Client: What is the target, and where does the binder sit?

Consultant: It is a ricin B lectin domain-containing protein from Mycenaceae fungi, possibly a single domain of it. The site consists mainly of loops and strands. All structures and binding outcomes here are computed, not measured.

Client: We start from a 76-residue minibinder, and each trial makes substitutions in the parent, the best binder so far.

Target sequence: MTLSFISIFLASAFLNSQVNAQQPPLAGQTVQFRTGLSDGEWPTGGCLSASSNADGAAVVIEMCSAPTAANSWVVPNGNNADGPLQIFGDKCLDVTDGVDADGTKLQIWTCASGNTNQLWEPEFGSVGNIVWVGMNKCVDLTDGNTANGNQLQVWDCDTSNPNQIWGVSIVD

Starting binder: MKERLLSFMMWKVNGEEYLVKVYVKGTKLILKAFNEDDEEVAEGSKKFKDNNFKKDTDAAFDVVAPELVEKLEKLQ

Does p.Arg4Lys cost us any predicted binding?

Consultant: Yes, a great deal. Arg4, in the binder's first strand, hydrogen-bonds to the backbone of target Thr159 and rests against Ser160. With lysine, no reliable pose emerges. The charge is retained, so arginine's reach or branched hydrogen-bonding tip may be what matters.

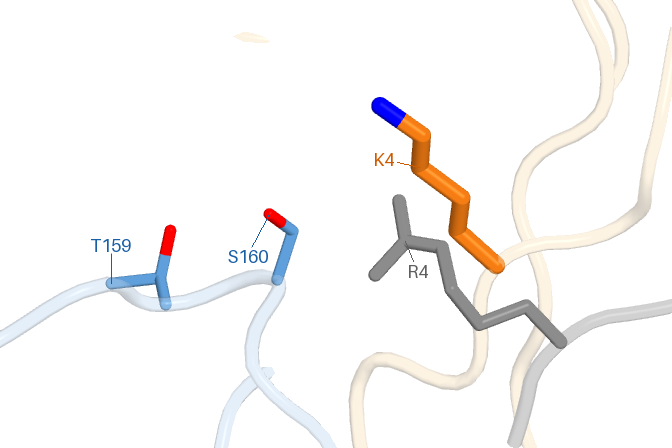
The p.Arg4Lys substitution beside target Thr159 and Ser160, with the old side chain gray, the new one orange and target residues blue. The close-ups each come from a single predicted structure, whose polar contacts are dashed; some don't hold up in repeat predictions, and the text doesn't count them.

Client: In the model, does p.Val13Asp tighten or loosen the complex?

Consultant: It loosens it greatly, leaving the binder's placement uncertain. Val13 only grazes target Asn20, so contacts explain little. Aspartate suits strands poorly and might disturb the binder's first strand.

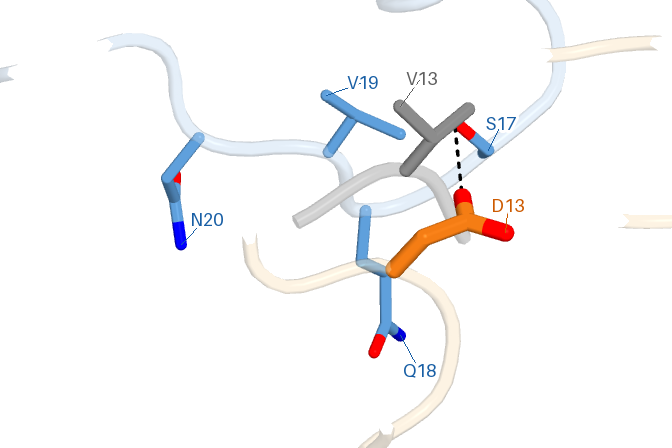
The p.Val13Asp substitution near target Ser17, Gln18, Val19 and Asn20.

Client: Is it true that p.Trp11Val with p.Asp58Leu would leave binding unaffected?

Consultant: No, predicted binding drops steeply, with no dependable pose. First-strand Trp11 lies against target Ala21, while Asp58, in the binder's helix, hydrogen-bonds to target Ser126 through backbone and side chain. Valine offers less surface and leucine's side chain cannot hydrogen-bond, so either could be responsible.

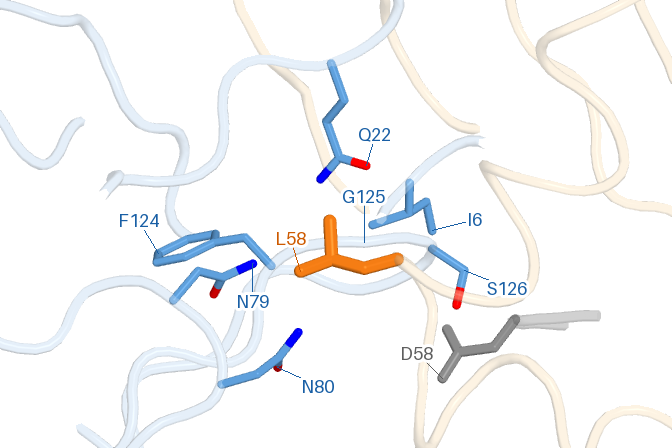
The p.Asp58Leu substitution, overlaid on the parent's pose, near target Phe124, Gly125 and Ser126.

Client: Would you expect p.Phe8Leu, p.Lys12Arg and p.Phe61Arg together to destabilise the complex?

Consultant: Yes, severely; no convincing pose is predicted. First-strand Phe8 nestles among target Arg34 to Gly36, Trp42 and Ile165 to Gly167, which leucine may fill less well. Lys12's backbone bonds to target Asn20, and helical Phe61 covers target Gly125 and Ser126. The blame cannot be divided.

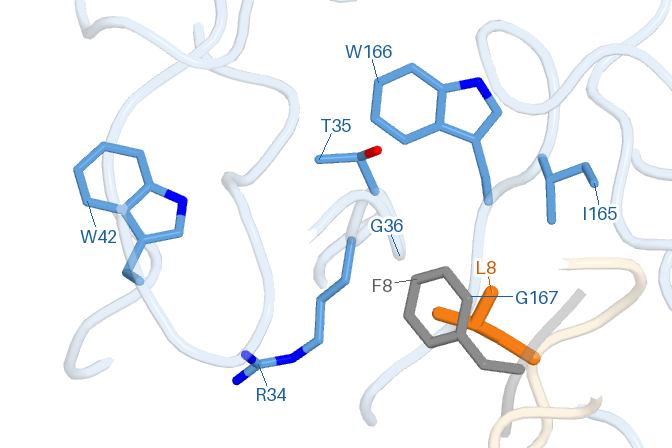
The p.Phe8Leu substitution among target Arg34, Trp42, Ile165 and Trp166.

Client: Would p.Leu6Phe with p.Met9Gln strengthen the binder's grip?

Consultant: No, the predicted grip weakens. In the first strand, position 6 keeps its backbone bond to target Gly128 but trades packing against Ser126 for Thr159. Gln9 bonds to the backbone of target Gly125, which methionine only brushed. Binder Ser7 loses its bond to target Ser126, though the cause of the decline is unresolved.

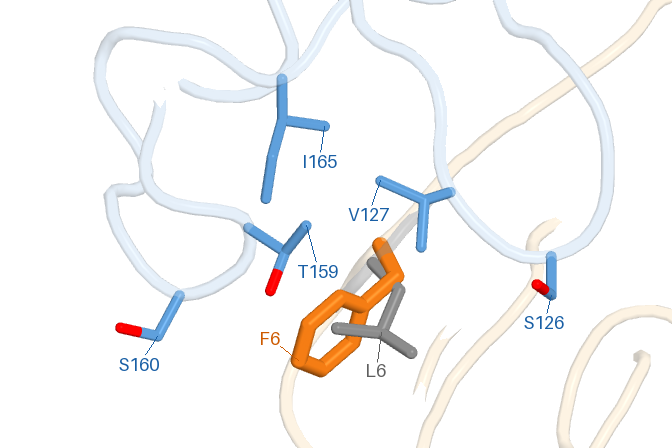
The p.Leu6Phe substitution near target Ser126, Val127 and Thr159.

Client: Does p.Leu6Asn cost us anything?

Consultant: No, predicted binding holds, and the parent stays. Leucine's packing against target Ser126 and Val127 gives way to a hydrogen bond with the Ser126 backbone, while the Gly128 bond persists. Binder Ser7 switches a backbone partner from target Ser126 to Val127. Position 6 apparently needs no hydrophobic side chain.

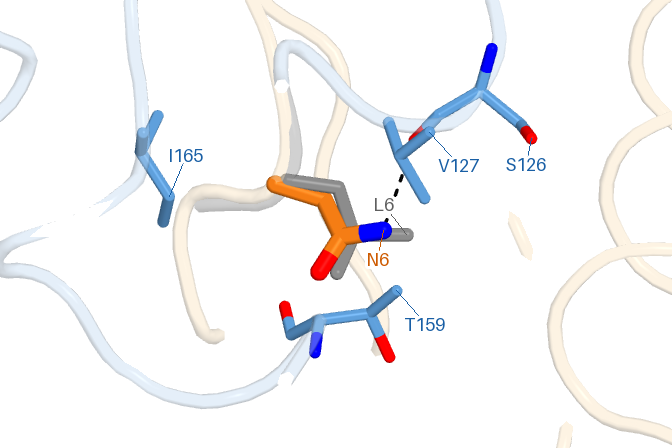
The p.Leu6Asn substitution near target Ser126 and Val127.

Client: Does p.Asn14Thr tighten or loosen the modelled complex?

Consultant: Neither, so it is not kept. Asn14, in a binder loop, only skims target Ser17, and threonine makes no lasting contact. There seems little to lose here.

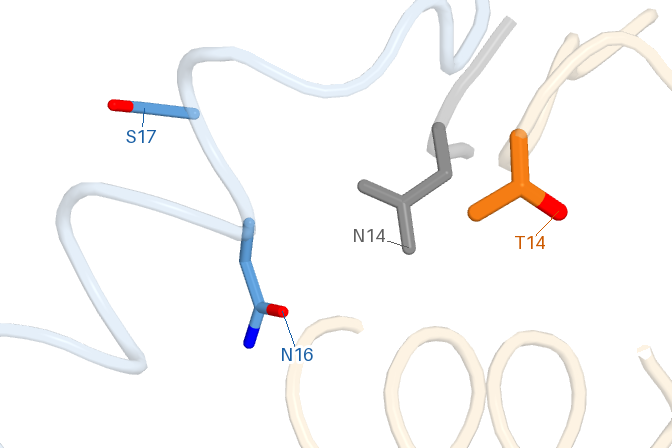
The p.Asn14Thr substitution near target Asn16 and Ser17.

Client: Would p.Ser7Val with p.Met10Tyr leave binding unaffected?

Consultant: No, predicted binding drops, and the pose becomes uncertain. In the first strand, Ser7 bonds to the backbone of target Gly125 and Ser126, and Met10 leans on target Trp42. Valine lacks the hydroxyl and tyrosine is bulkier and stiffer than methionine; either might matter.

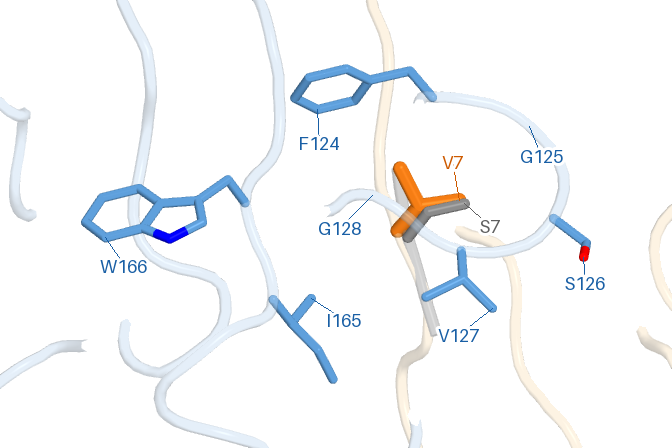
The p.Ser7Val substitution near target Gly125, Ser126 and Val127.

Client: Would you expect p.Leu6Gln with p.Phe61Tyr to destabilise the complex?

Consultant: No, it is predicted to be more stable, and this becomes the parent. Gln6 gives up leucine's packing but retains the backbone bond to target Gly128. Tyr61 still covers target Gly125 and Ser126, and adds packing and a hydrogen bond with Gln23. Binder Met9 also settles against target Phe124 and Gly125. The new hydroxyl plausibly helps, but neither substitution is isolated.

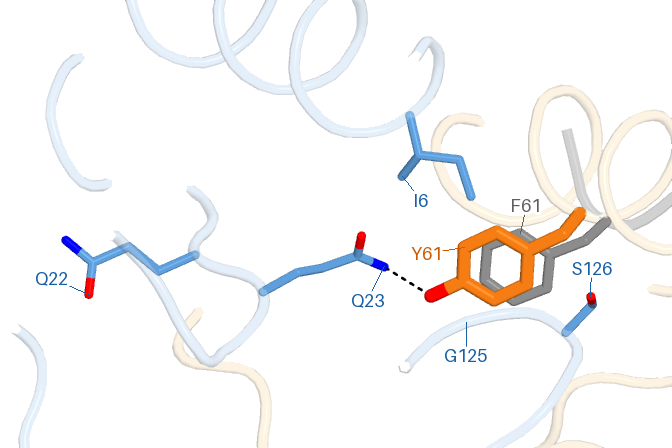
The p.Phe61Tyr substitution near target Gln23, Gly125 and Ser126.

Client: Would p.Ser7Tyr strengthen the grip?

Consultant: No, the predicted grip is far weaker, without a trustworthy pose. Ser7 now bonds to the backbone of target Gly125 and Val127. A large ring probably cannot fit this close approach in the parent's arrangement.

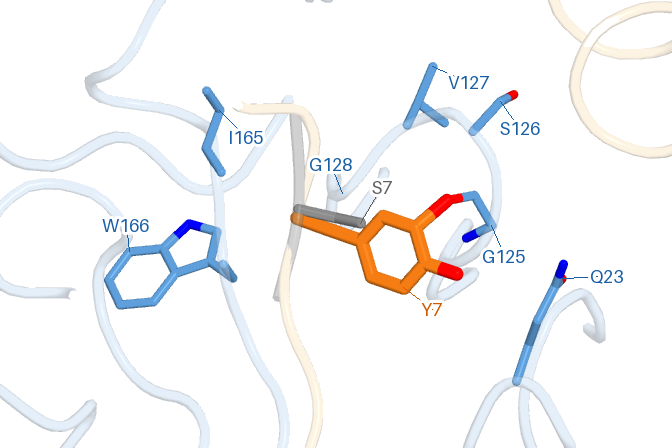
The p.Ser7Tyr substitution near target Gly125, Val127 and Trp166.

Client: Does p.Leu5Val cost us binding?

Consultant: Yes, the predicted loss is large. Both side chains make only glancing contact with target Gly36 and Ile165. However, binder Ser7 loses its bond to target Val127, and binder Met9 leaves target Phe124 and Val168. Branching next to the backbone may shift the first strand.

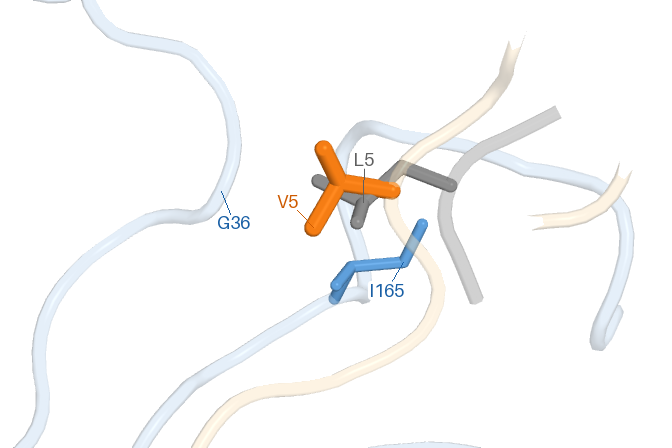
The p.Leu5Val substitution near target Gly36 and Ile165.

Client: Do p.Gln6Lys, p.Lys12Ser and p.Leu19Gln together tighten or loosen the modelled complex?

Consultant: They loosen it. Lys6 adds hydrogen bonds to target Thr159 and Ser160, but position 12 loses its backbone bond to target Gln22, and second-strand position 19 largely releases target Trp42. Binder Met9 and Trp11 also lose packing. The new bonds apparently cannot offset those losses.

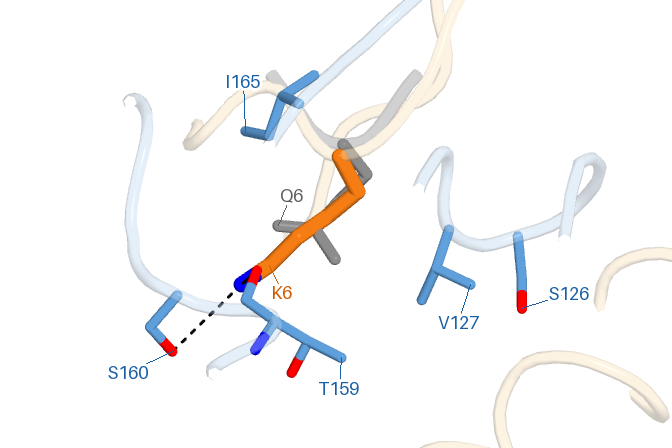
The p.Gln6Lys substitution near target Thr159 and Ser160.

Client: Is it true that p.Asn35Ile would leave binding unaffected?

Consultant: No, predicted binding rises, making this the parent. Neither residue touches the target consistently from the binder's third strand, and binder Ser7 even loses its bond to target Val127. Contacts do not explain the gain; isoleucine's preference for strands might steady the fold.

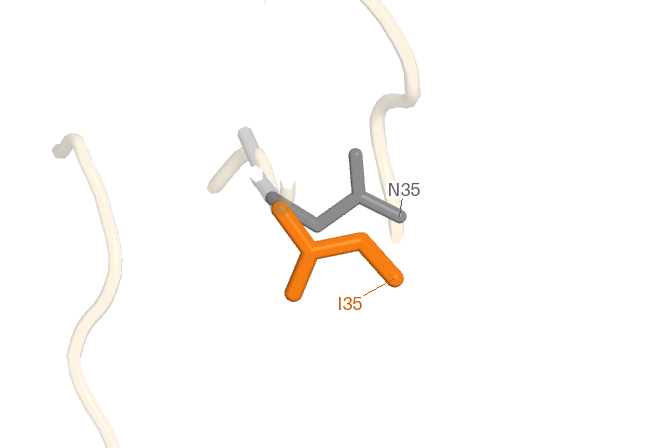
The p.Asn35Ile substitution, with no target residue close enough to draw.

Client: Would you expect p.Ser7Tyr, p.Val13Ile and p.Ala65Gln together to destabilise the complex?

Consultant: Yes, greatly, with no credible pose predicted. In the parent, Ser7 bonds to target Gly125, Val13 brushes target Asn20 and Ala21, and helical Ala65 has no regular partner. Crowding by tyrosine is a suspect, though all three side chains grow.

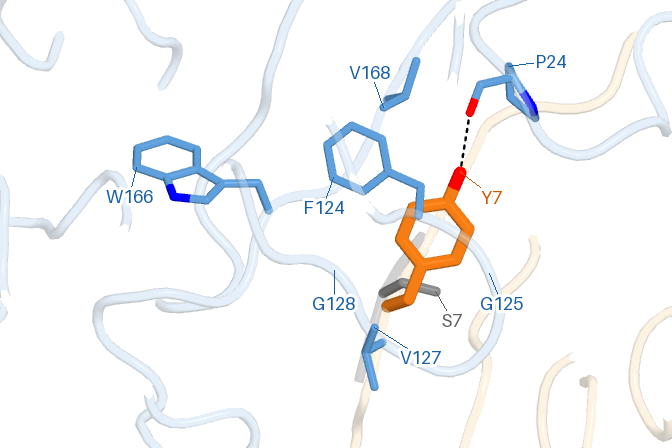
The p.Ser7Tyr substitution near target Phe124, Gly125, Val127 and Val168.

Client: Would p.Ser7Tyr alone strengthen this parent's grip?

Consultant: No, the predicted grip weakens sharply and the pose is again unreliable. Replacing the serine that bonds to target Gly125 and sits against Val127 is enough to produce a large loss here.

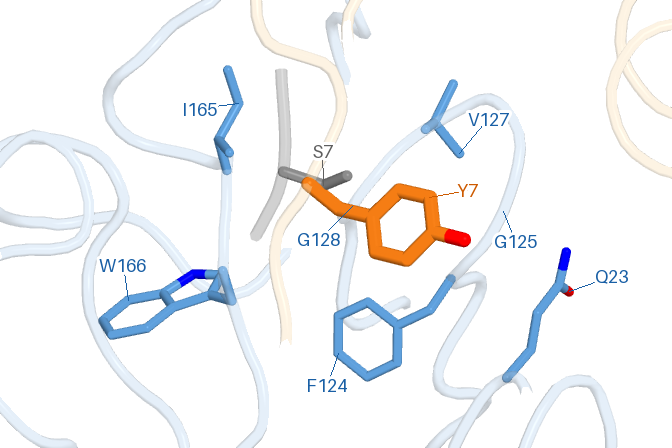
The p.Ser7Tyr substitution near target Gly125, Val127, Gly128 and Trp166.

Client: Do p.Ser7Leu, p.Lys12Arg and p.Asn14His together cost us binding?

Consultant: Yes, heavily; the prediction finds no settled pose. Leucine cannot reproduce Ser7's bond to target Gly125. Binder Lys12 and Asn14 pair with target Gln22 and Asn20 through backbone atoms, which new side chains could disturb indirectly. No single culprit is established.

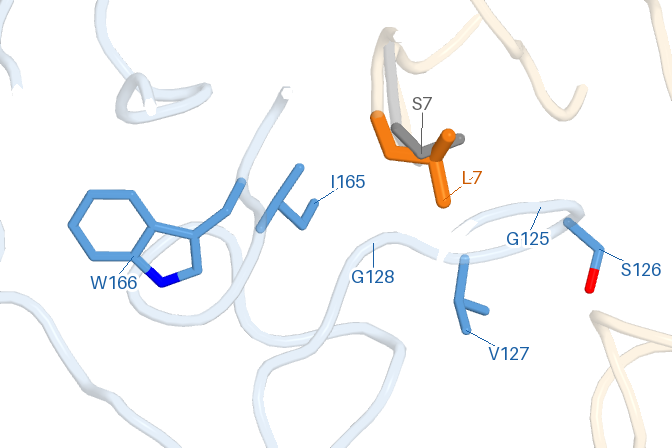
The p.Ser7Leu substitution, overlaid on the parent's pose, near target Gly125, Ser126 and Val127.

Client: Do p.Gln6Leu, p.Tyr61Ser and p.Ala65Arg together tighten or loosen the modelled complex?

Consultant: They loosen it drastically, leaving no clear pose. Leucine at position 6, whose backbone pairs with target Gly128, was tolerated originally, and Ala65 has no steady partner. I suspect the loss of Tyr61, since serine is too small to cover target Gly125 and Ser126 while reaching Gln23, but Arg65 could contribute.

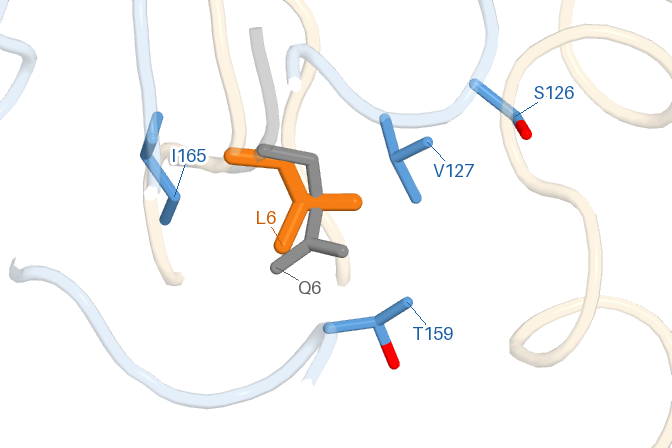
The p.Gln6Leu substitution, overlaid on the parent's pose, near target Ser126, Val127 and Thr159.

Client: Would p.Ser7Tyr, p.Val22Thr and p.Ala65Gln together leave binding unaffected?

Consultant: No, predicted binding rises, and all three are kept. The pose shifts, and Tyr7 packs against target Phe124, Gly125, Val127, Gly128, Gly167 and Val168. Second-strand Thr22 retains valine's contact with target Ser126 and bonds to the Gly125 backbone, as Ser7 formerly did. Gln65 reaches the backbone of target Gln22. Threonine may free position 7 for packing by taking over serine's job, though its effect is not isolated.

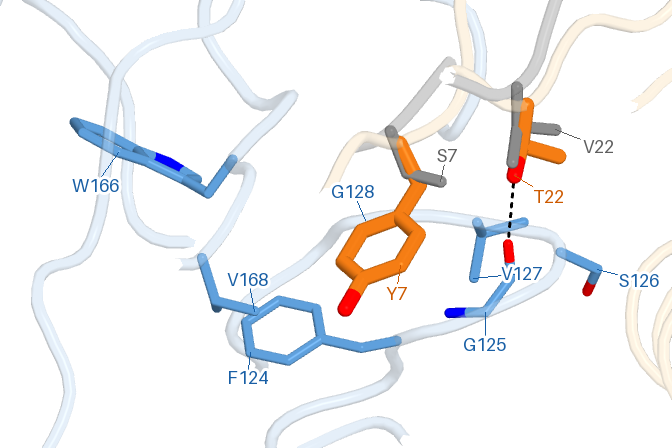
The p.Ser7Tyr and p.Val22Thr substitutions near target Phe124, Gly125, Ser126 and Val168.

Client: Which design is best overall?

Consultant: That last one, carrying p.Leu6Gln, p.Ser7Tyr, p.Val22Thr, p.Asn35Ile, p.Phe61Tyr and p.Ala65Gln. Its predicted binding is far better than the starting binder's, with a confidently modelled interface.

Final binder: MKERLQYFMMWKVNGEEYLVKTYVKGTKLILKAFIEDDEEVAEGSKKFKDNNFKKDTDAAYDVVQPELVEKLEKLQ

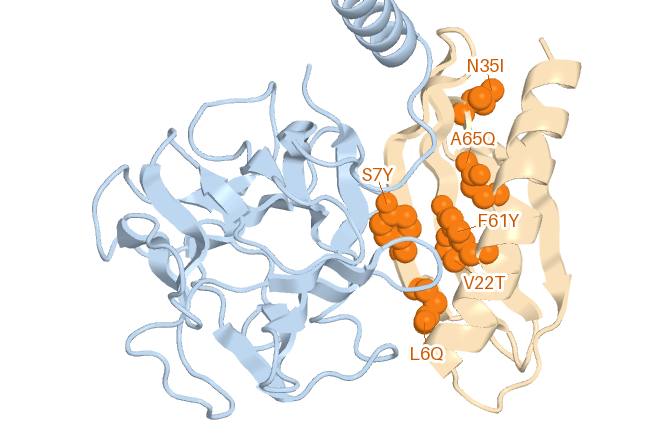
The final complex, with the target pale blue, the binder pale orange and side chains that differ from the start as orange spheres.

Client: So what does this target want from a binder?

Consultant: The predictions favor a first strand that pairs its backbone with target Gly128 and Val168, continuing into backbone bonds around Val19 to Gln22. Along that strand, they favor Arg4, Leu5, aromatic Phe8 beside target Trp42 and Trp166, and flexible, hydrophobic Met9 and Met10, while position 6 accepts polar side chains. From the second strand, Leu19 also packs against target Trp42, and Lys21 forms a salt bridge with target Asp39.

The target's Gly125 and Ser126 loop suits hydrogen-bonding partners at binder positions 22, 57 and 58, covered by an aromatic ring at 61. Isoleucine is favored at binder position 35, away from the interface.

Avoid Lys4, Val5 and Asp13, each predicted to be very costly alone. Avoid enlarging binder position 7 by itself, too: tyrosine there is favored only alongside Thr22 and Gln65, with the backbone of target Gly125 still hydrogen-bonded.